Design review of a minibinder against an unannotated Actinomycetota bacterium protein

The target is an unannotated protein from an Actinomycetota bacterium, possibly a single domain of it.

Target sequence: MALTSYIGKSSDQALNELQAAGFSVISTYSFSETQLAGEVLSQNPAGGATADKGSKISLVISKGSQFAFIPNLYSIEEAKAVQSLKDLDLKVVVKKIGKKSVKKVTNISPKVGSKIKRGSTVTITVG

Starting binder sequence: MSRARLSEEAYERLYEALREAYEEARRRGVSPERFRRVLEERLAEYFGPEAPEHAEAMLASFEAE

Co-folded model of the target and the binder:
Amino acid sequence: MALTSYIGKSSDQALNELQAAGFSVISTYSFSETQLAGEVLSQNPAGGATADKGSKISLVISKGSQFAFIPNLYSIEEAKAVQSLKDLDLKVVVKKIGKKSVKKVTNISPKVGSKIKRGSTVTITVG
Amino acid sequence: MSRARLSEEAYERLYEALREAYEEARRRGVSPERFRRVLEERLAEYFGPEAPEHAEAMLASFEAE
Repeated sequence: MALTSYIGKSSDQALNELQAAGFSVISTYSFSETQLAGEVLSQNPAGGATADKGSKISLVISKGSQFAFIPNLYSIEEAKAVQSLKDLDLKVVVKKIGKKSVKKVTNISPKVGSKIKRGSTVTITVG
Repeated sequence: MSRARLSEEAYERLYEALREAYEEARRRGVSPERFRRVLEERLAEYFGPEAPEHAEAMLASFEAE
């Protein structure tokens, strides 16, 4: 039977419809700068190709962007700054200086505005 | 996300990266309306509830060029 193309559609839609049509679906994941997380980026066999019932259909599903930009966290309290970086899927190293009980960000490395990959380490100094 | 804002230099770098993504989206046949949602998702990390206004302005700027 000729396959429907699910490129650009949600992975939930694609999985439900392909399984109902009798196919075995294998999903892998990749970043995309052009499509939302959860959208189908590619399909093999492609839409319009003929495939037999029970055969395997491979989908690549978007994980969203692989990049984040370091936000301006200067003067932000330590806990809030750490959470903001974690929300961007960044690893955080904290250097502490001084004796203040409530510490705020005094330095960020890499510098504010740097484009970095998710999972990268950002070092903040708090004092 | 905390309400931290980008510096002007950081905003320019973000704008350039998103413009490159827009041009690639066009080459792949992603409609402007679908790419607007991508912009909103990306800008929400930095602008929170103001992201839709920023996404609209950026998309208009990209399409004017």

All structures and binding effects described here were predicted by computer, not measured.

The first candidate combined M1Q and V38F. Binder Met1 had no stable contact, while Val38, in helix 2, lay against target Thr34, Gln35 and Leu36. Affinity was estimated to be lower than that of the starting design. Phe38 traded target Leu36 for Glu33, and binder Ala21 and Arg37 lost their contacts, suggesting that the ring was too bulky.

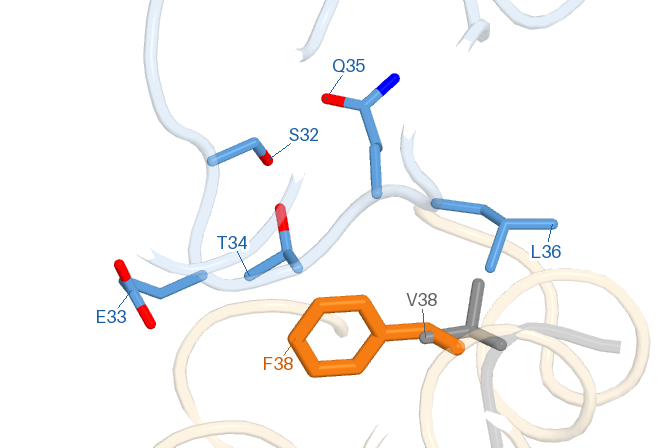
V38F beside target residues Ser32 to Leu36, with the old side chain gray, the new one orange and the target blue. Each close-up shows one of several predicted models, with close polar atoms joined by dashes; some don't hold up in repeat predictions, and the text doesn't count them.

R42M and E45H changed helix 2, where Arg42 hydrogen-bonded to target Ser65 and the Ser32 backbone, and Glu45 touched target Leu88 and formed a salt bridge with Arg118. The pair rendered the binder less potent in the prediction. No reliable pose emerged, plausibly because both charged anchors were gone.

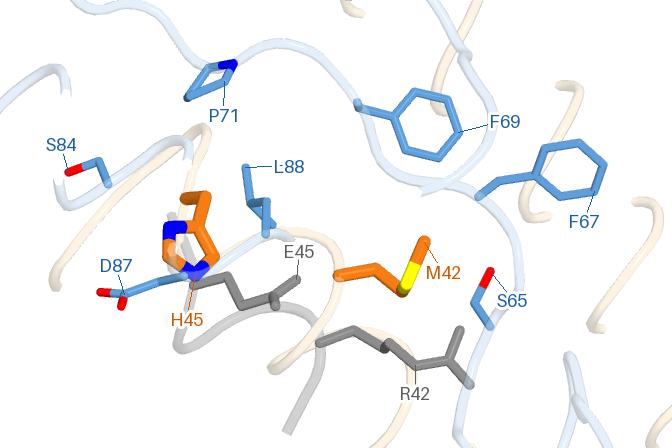
R42M and E45H near target Ser65, Phe69 and Leu88.

A10Q enlarged a helix 1 alanine resting on target Gly113. Predicted binding deteriorated. Gln10 added packing and a backbone hydrogen bond with target Val112, so the contacts did not explain the loss.

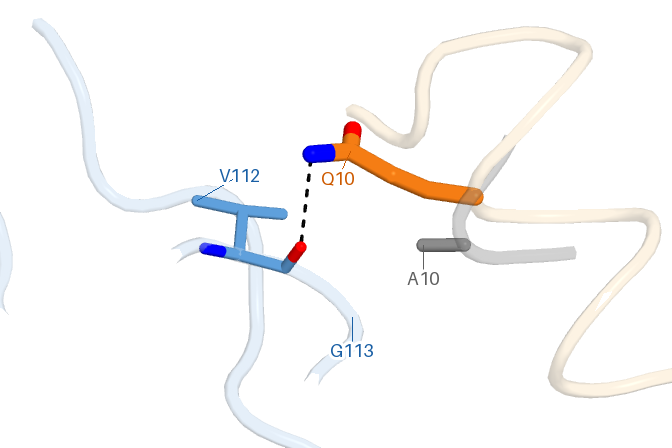
A10Q beside target Val112 and Gly113.

L14G and E41V replaced Leu14 in helix 1, which packed against target Phe69, and Glu41 in helix 2, which touched target Leu36. Estimated affinity fell below that of the starting design. The binder could not be placed with confidence; glycine may have both removed packing and weakened the helix.

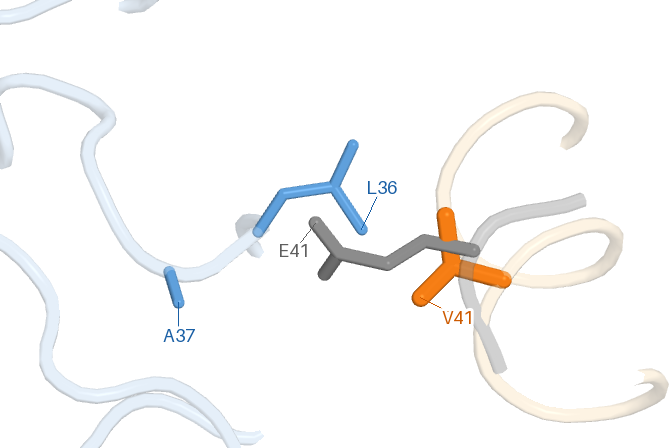
E41V near target Leu36 and Ala37.

A17S added a hydroxyl to a helix 1 residue touching target Phe69. It rendered the binder more potent in the model, and this candidate became the working design. Ser17 kept the ring contact and hydrogen-bonded to target Lys115, probably gaining a polar partner with little added bulk.

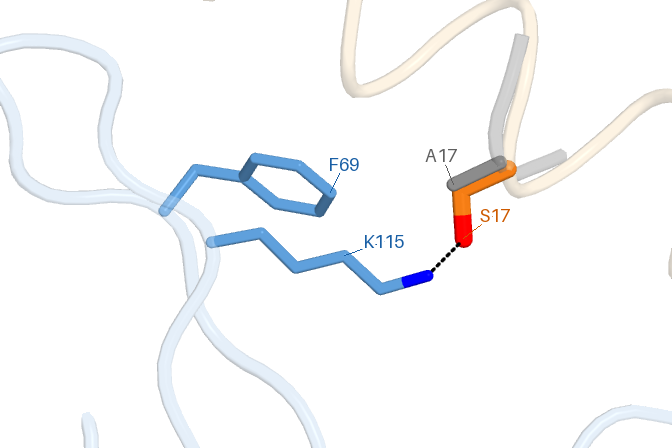
A17S beside target Phe69 and Lys115.

M1D and A10H altered the noncontacting first residue and Ala10, which now only grazed target Phe69, Ile70 and Gly113. Computed binding deteriorated. His10 packed against Phe69 and Gly113, while Asp1 found no partner. As with glutamine, extra contact at position 10 came without a gain, for no evident reason.

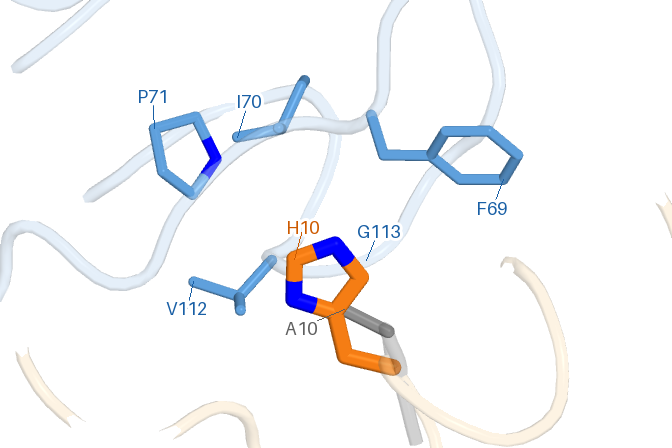
A10H near target Phe69, Ile70 and Gly113.

L14M and E41V revisited the residues facing target Phe69 and Leu36. Affinity was estimated to be higher than that of the working design, and both mutations were kept. Each retained its partner, although binder Arg37 left Leu36. Flexible methionine may have fitted the ring better, and valine may have suited the nonpolar leucine. The result also pointed to glycine as the earlier problem.

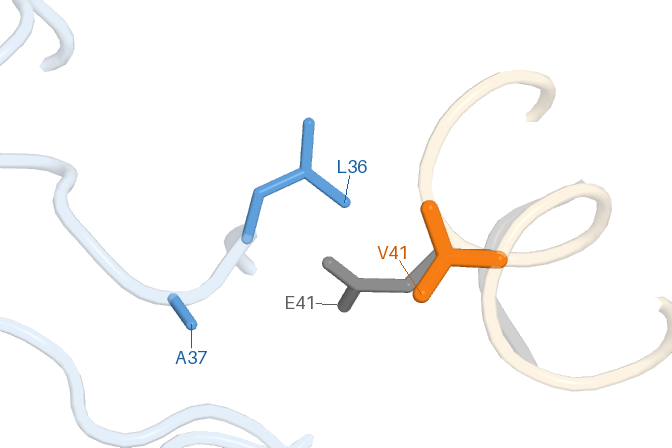
E41V beside target Leu36 and Ala37.

R13L and R42L removed two arginines. Arg13, in helix 1, touched target Phe69 and bonded to the Gly113 backbone, close to positively charged Lys111. Arg42 now paired with target Glu33 and bonded to Ser65 and the Phe67 backbone, with Arg118 nearby. The mutations were predicted to render the binder far less potent. No dependable pose remained, probably because leucine side chains could make none of those polar bonds.

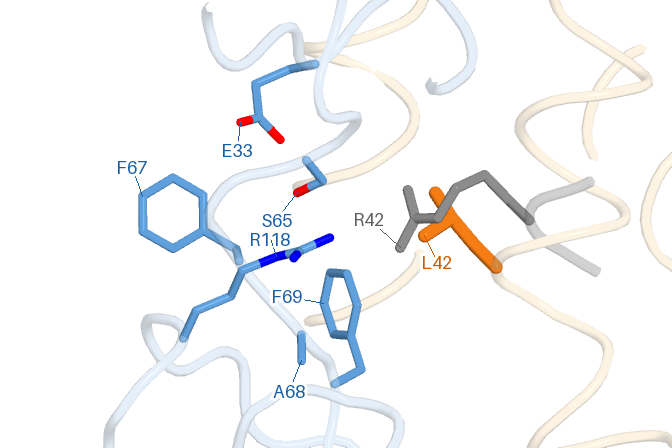
R42L among target Glu33, Ser65, Phe67 and Arg118.

M14F put an aromatic ring where methionine met target Phe69. Modelled binding remained comparable, and Met14 stayed. Phe14 touched the same residue, so a second ring apparently offered nothing extra.

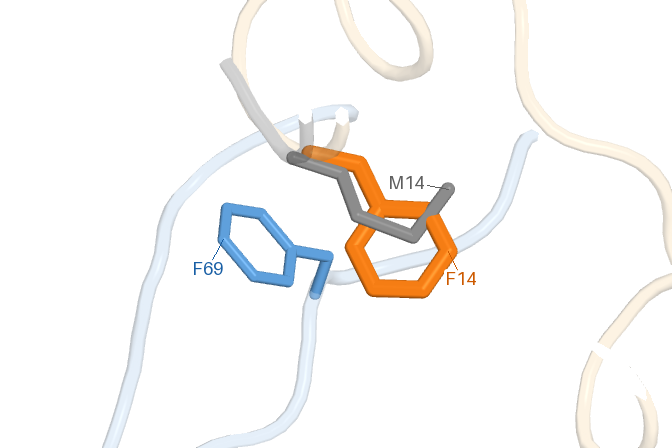
M14F beside target Phe69.

M14L and L39A restored leucine opposite target Phe69 and shortened Leu39, a helix 2 residue without steady target contact. Estimated affinity was lower than the working design's. Leu14 still met Phe69, but binder Ser17 lost its bond to target Lys115, and Arg42 lost those to Ser65 and Phe67. The helices may have shifted, though neither mutation could be singled out.

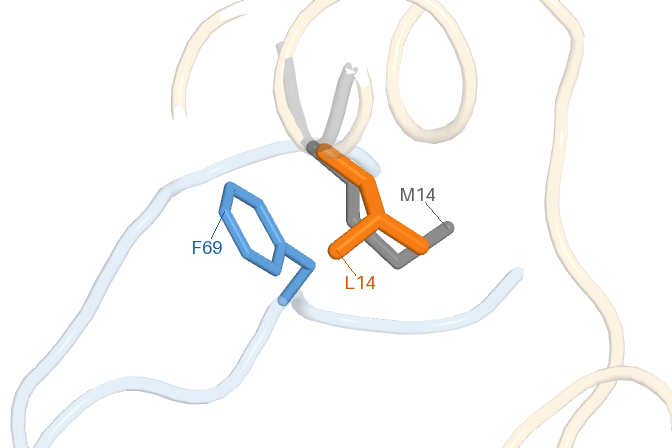
M14L beside target Phe69.

F35R and E45Y replaced Phe35 in helix 2, which brushed target Glu33 and Thr34, and Glu45, the partner of target Leu88 and Arg118. They rendered the binder far less potent in the prediction. Its placement became uncertain. Losing the salt bridge was one plausible cause, and disturbed packing around position 35 another.

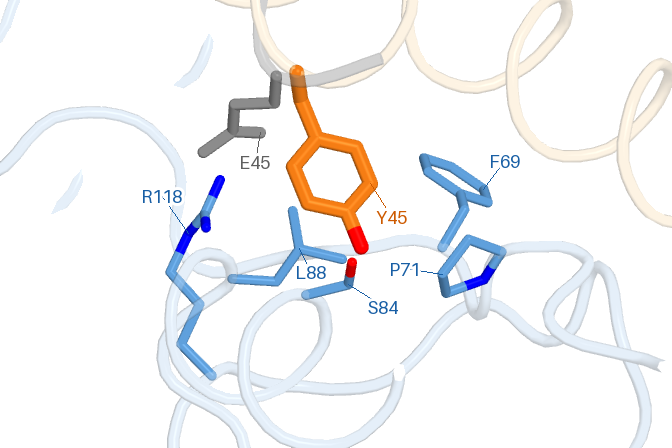
E45Y overlaid on the working design's pose, near target Leu88 and Arg118.

M14L and S17A reverted two residues touching target Phe69, of which Ser17 also bonded to Lys115. Predicted binding deteriorated. Leu14 kept its contact, but Ala17 only skimmed the ring and could not reach the lysine. Of the earlier gains only Val41 remained, and it appeared insufficient alone.

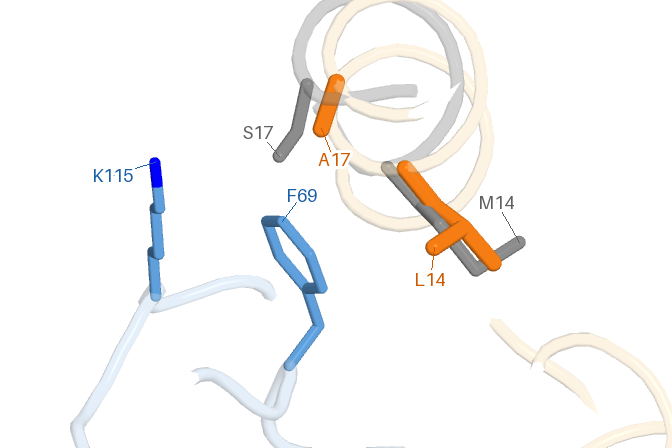
S17A and M14L near target Phe69 and Lys115.

R13K and E45K changed the arginine contacting target Phe69 and Gly113 and the glutamate paired with target Arg118. Affinity was estimated to be far below the working design's. No trustworthy pose was found. Lys45 would have faced a like charge in Arg118, making repulsion a likely contributor.

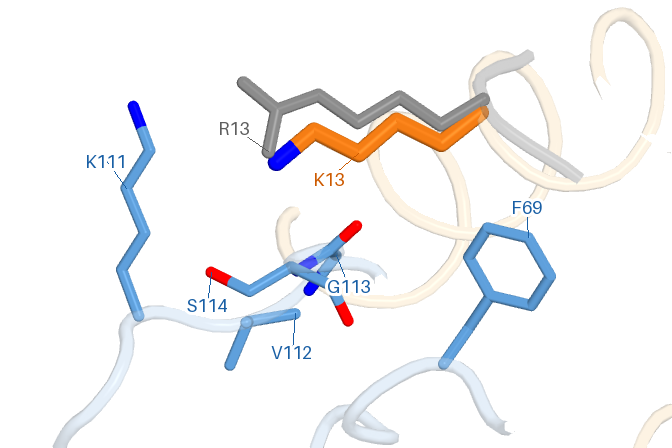
R13K overlaid on the working design's pose, near target Phe69, Lys111 and Gly113.

V41W and R42Y placed large rings where valine touched target Leu36 and arginine bonded to target Glu33, Ser65 and Phe67. The pair was computed to render the binder far less potent. The pose was again unresolved, perhaps through crowding and loss of the arginine's salt bridge.

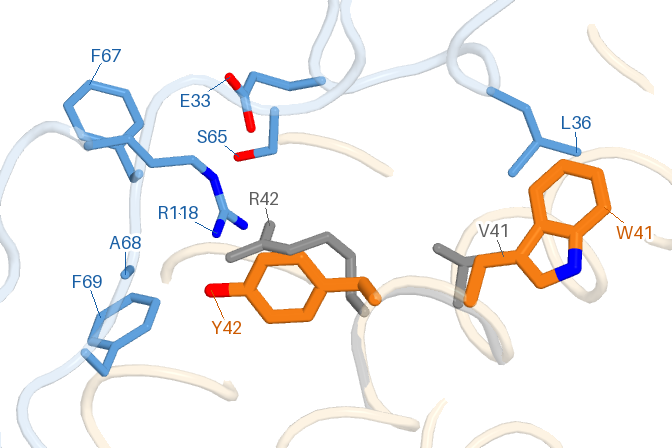
R42Y and V41W overlaid on the working design's pose, near target Glu33, Leu36 and Ser65.

A4L and R13N changed Ala4, in the N-terminal loop and marginally touching target Asn72, and Arg13, which contacted target Phe69 and Gly113 near Lys111. Predicted binding improved, and both were carried forward. Leu4 packed against target Pro71, and binder Arg5 gained hydrogen bonds to the Asn72 and Tyr74 backbones. Asn13 preserved the Phe69 contact and Gly113 bond without a charge beside Lys111. Either loop anchoring or reduced repulsion could have accounted for the gain.

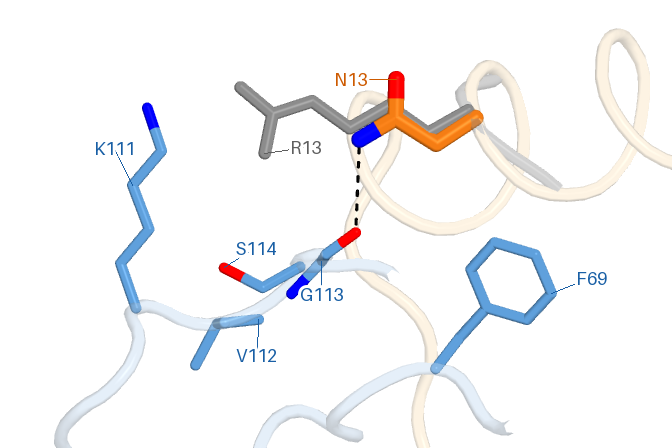
R13N near target Phe69, Lys111 and Gly113.

L39A was then tested alone, shortening the leucine that had no lasting target contact. Affinity was estimated to be higher than the working design's, and the mutation was adopted. Ala39 stayed out of contact, but binder Leu6, Ala10 and Val38 gained packing with target Pro71, Gly113 and Thr34, respectively. The helices probably settled differently. The same Ser17 and Arg42 hydrogen bonds vanished as with M14L and L39A, so that earlier decline may instead have reflected Leu14 or the different background.

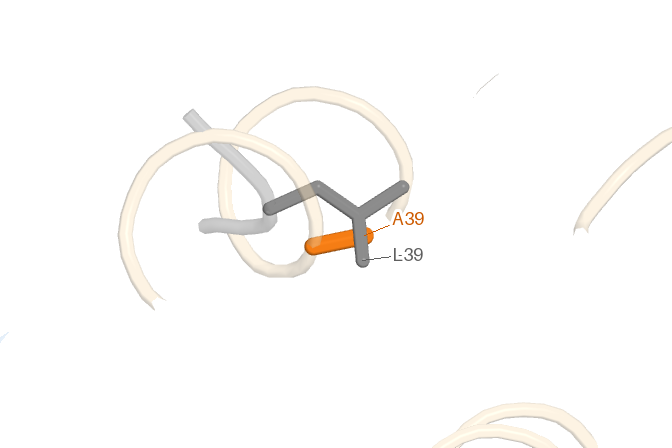
L39A, with no target residue close enough to be drawn.

E45Y, also alone, replaced the glutamate that touched target Leu88 and paired with Arg118. It rendered the binder far less potent in the model. Tyr45 kept the Leu88 contact but lost the salt bridge, and binder Arg5, Leu6 and Ala10 each lost an interaction. Packing apparently could not substitute for the charge pair.

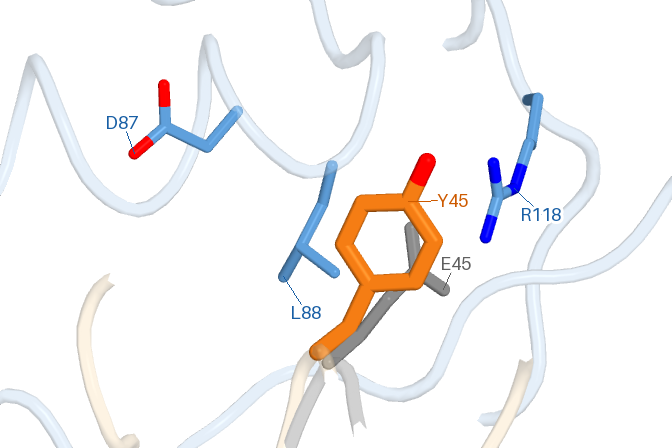
E45Y near target Asp87, Leu88 and Arg118.

The best design overall was therefore the L39A candidate, carrying A4L, R13N, L14M, A17S, L39A and E41V. It had a confidently modelled interface and was predicted to bind far better than the start.

Final binder sequence: MSRLRLSEEAYENMYESLREAYEEARRRGVSPERFRRVAEVRLAEYFGPEAPEHAEAMLASFEAE

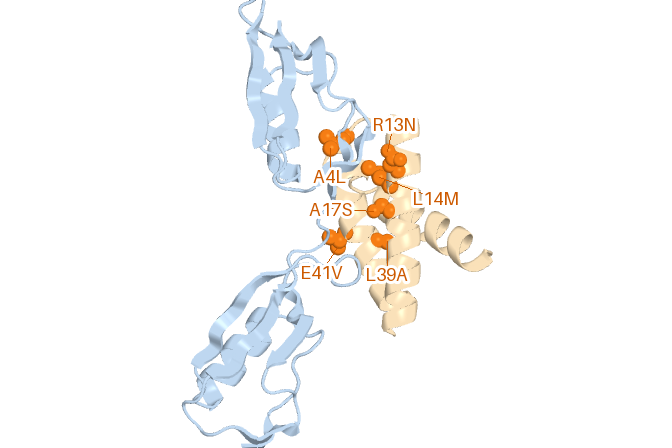
The final complex, with the target pale blue, the binder pale orange and side chains that differ from the start as orange spheres.

The predictions favored a binder that surrounded target Phe69 with methionine or phenylalanine at 14, serine at 17 and a neutral hydrogen-bonding asparagine at 13. Binder Tyr46, never varied, also packed against that ring and bonded to its backbone. Compact valines at 38 and 41 suited the target's Thr34 to Leu36 loop, while Leu4, Arg5 and Leu6 engaged target Pro71, Asn72 and Tyr74. Alanine was preferred at 10, facing target Gly113, and, in the final background, at 39.

Among the charged residues, the clearest predicted need was binder Glu45 opposite target Arg118. Arg42, paired with target Glu33, also looked worth keeping, although it was only replaced alongside other mutations. The predictions argued against losing either charge, enlarging position 10 and, less directly, placing glycine at 14 or bulky rings at 38 and 41.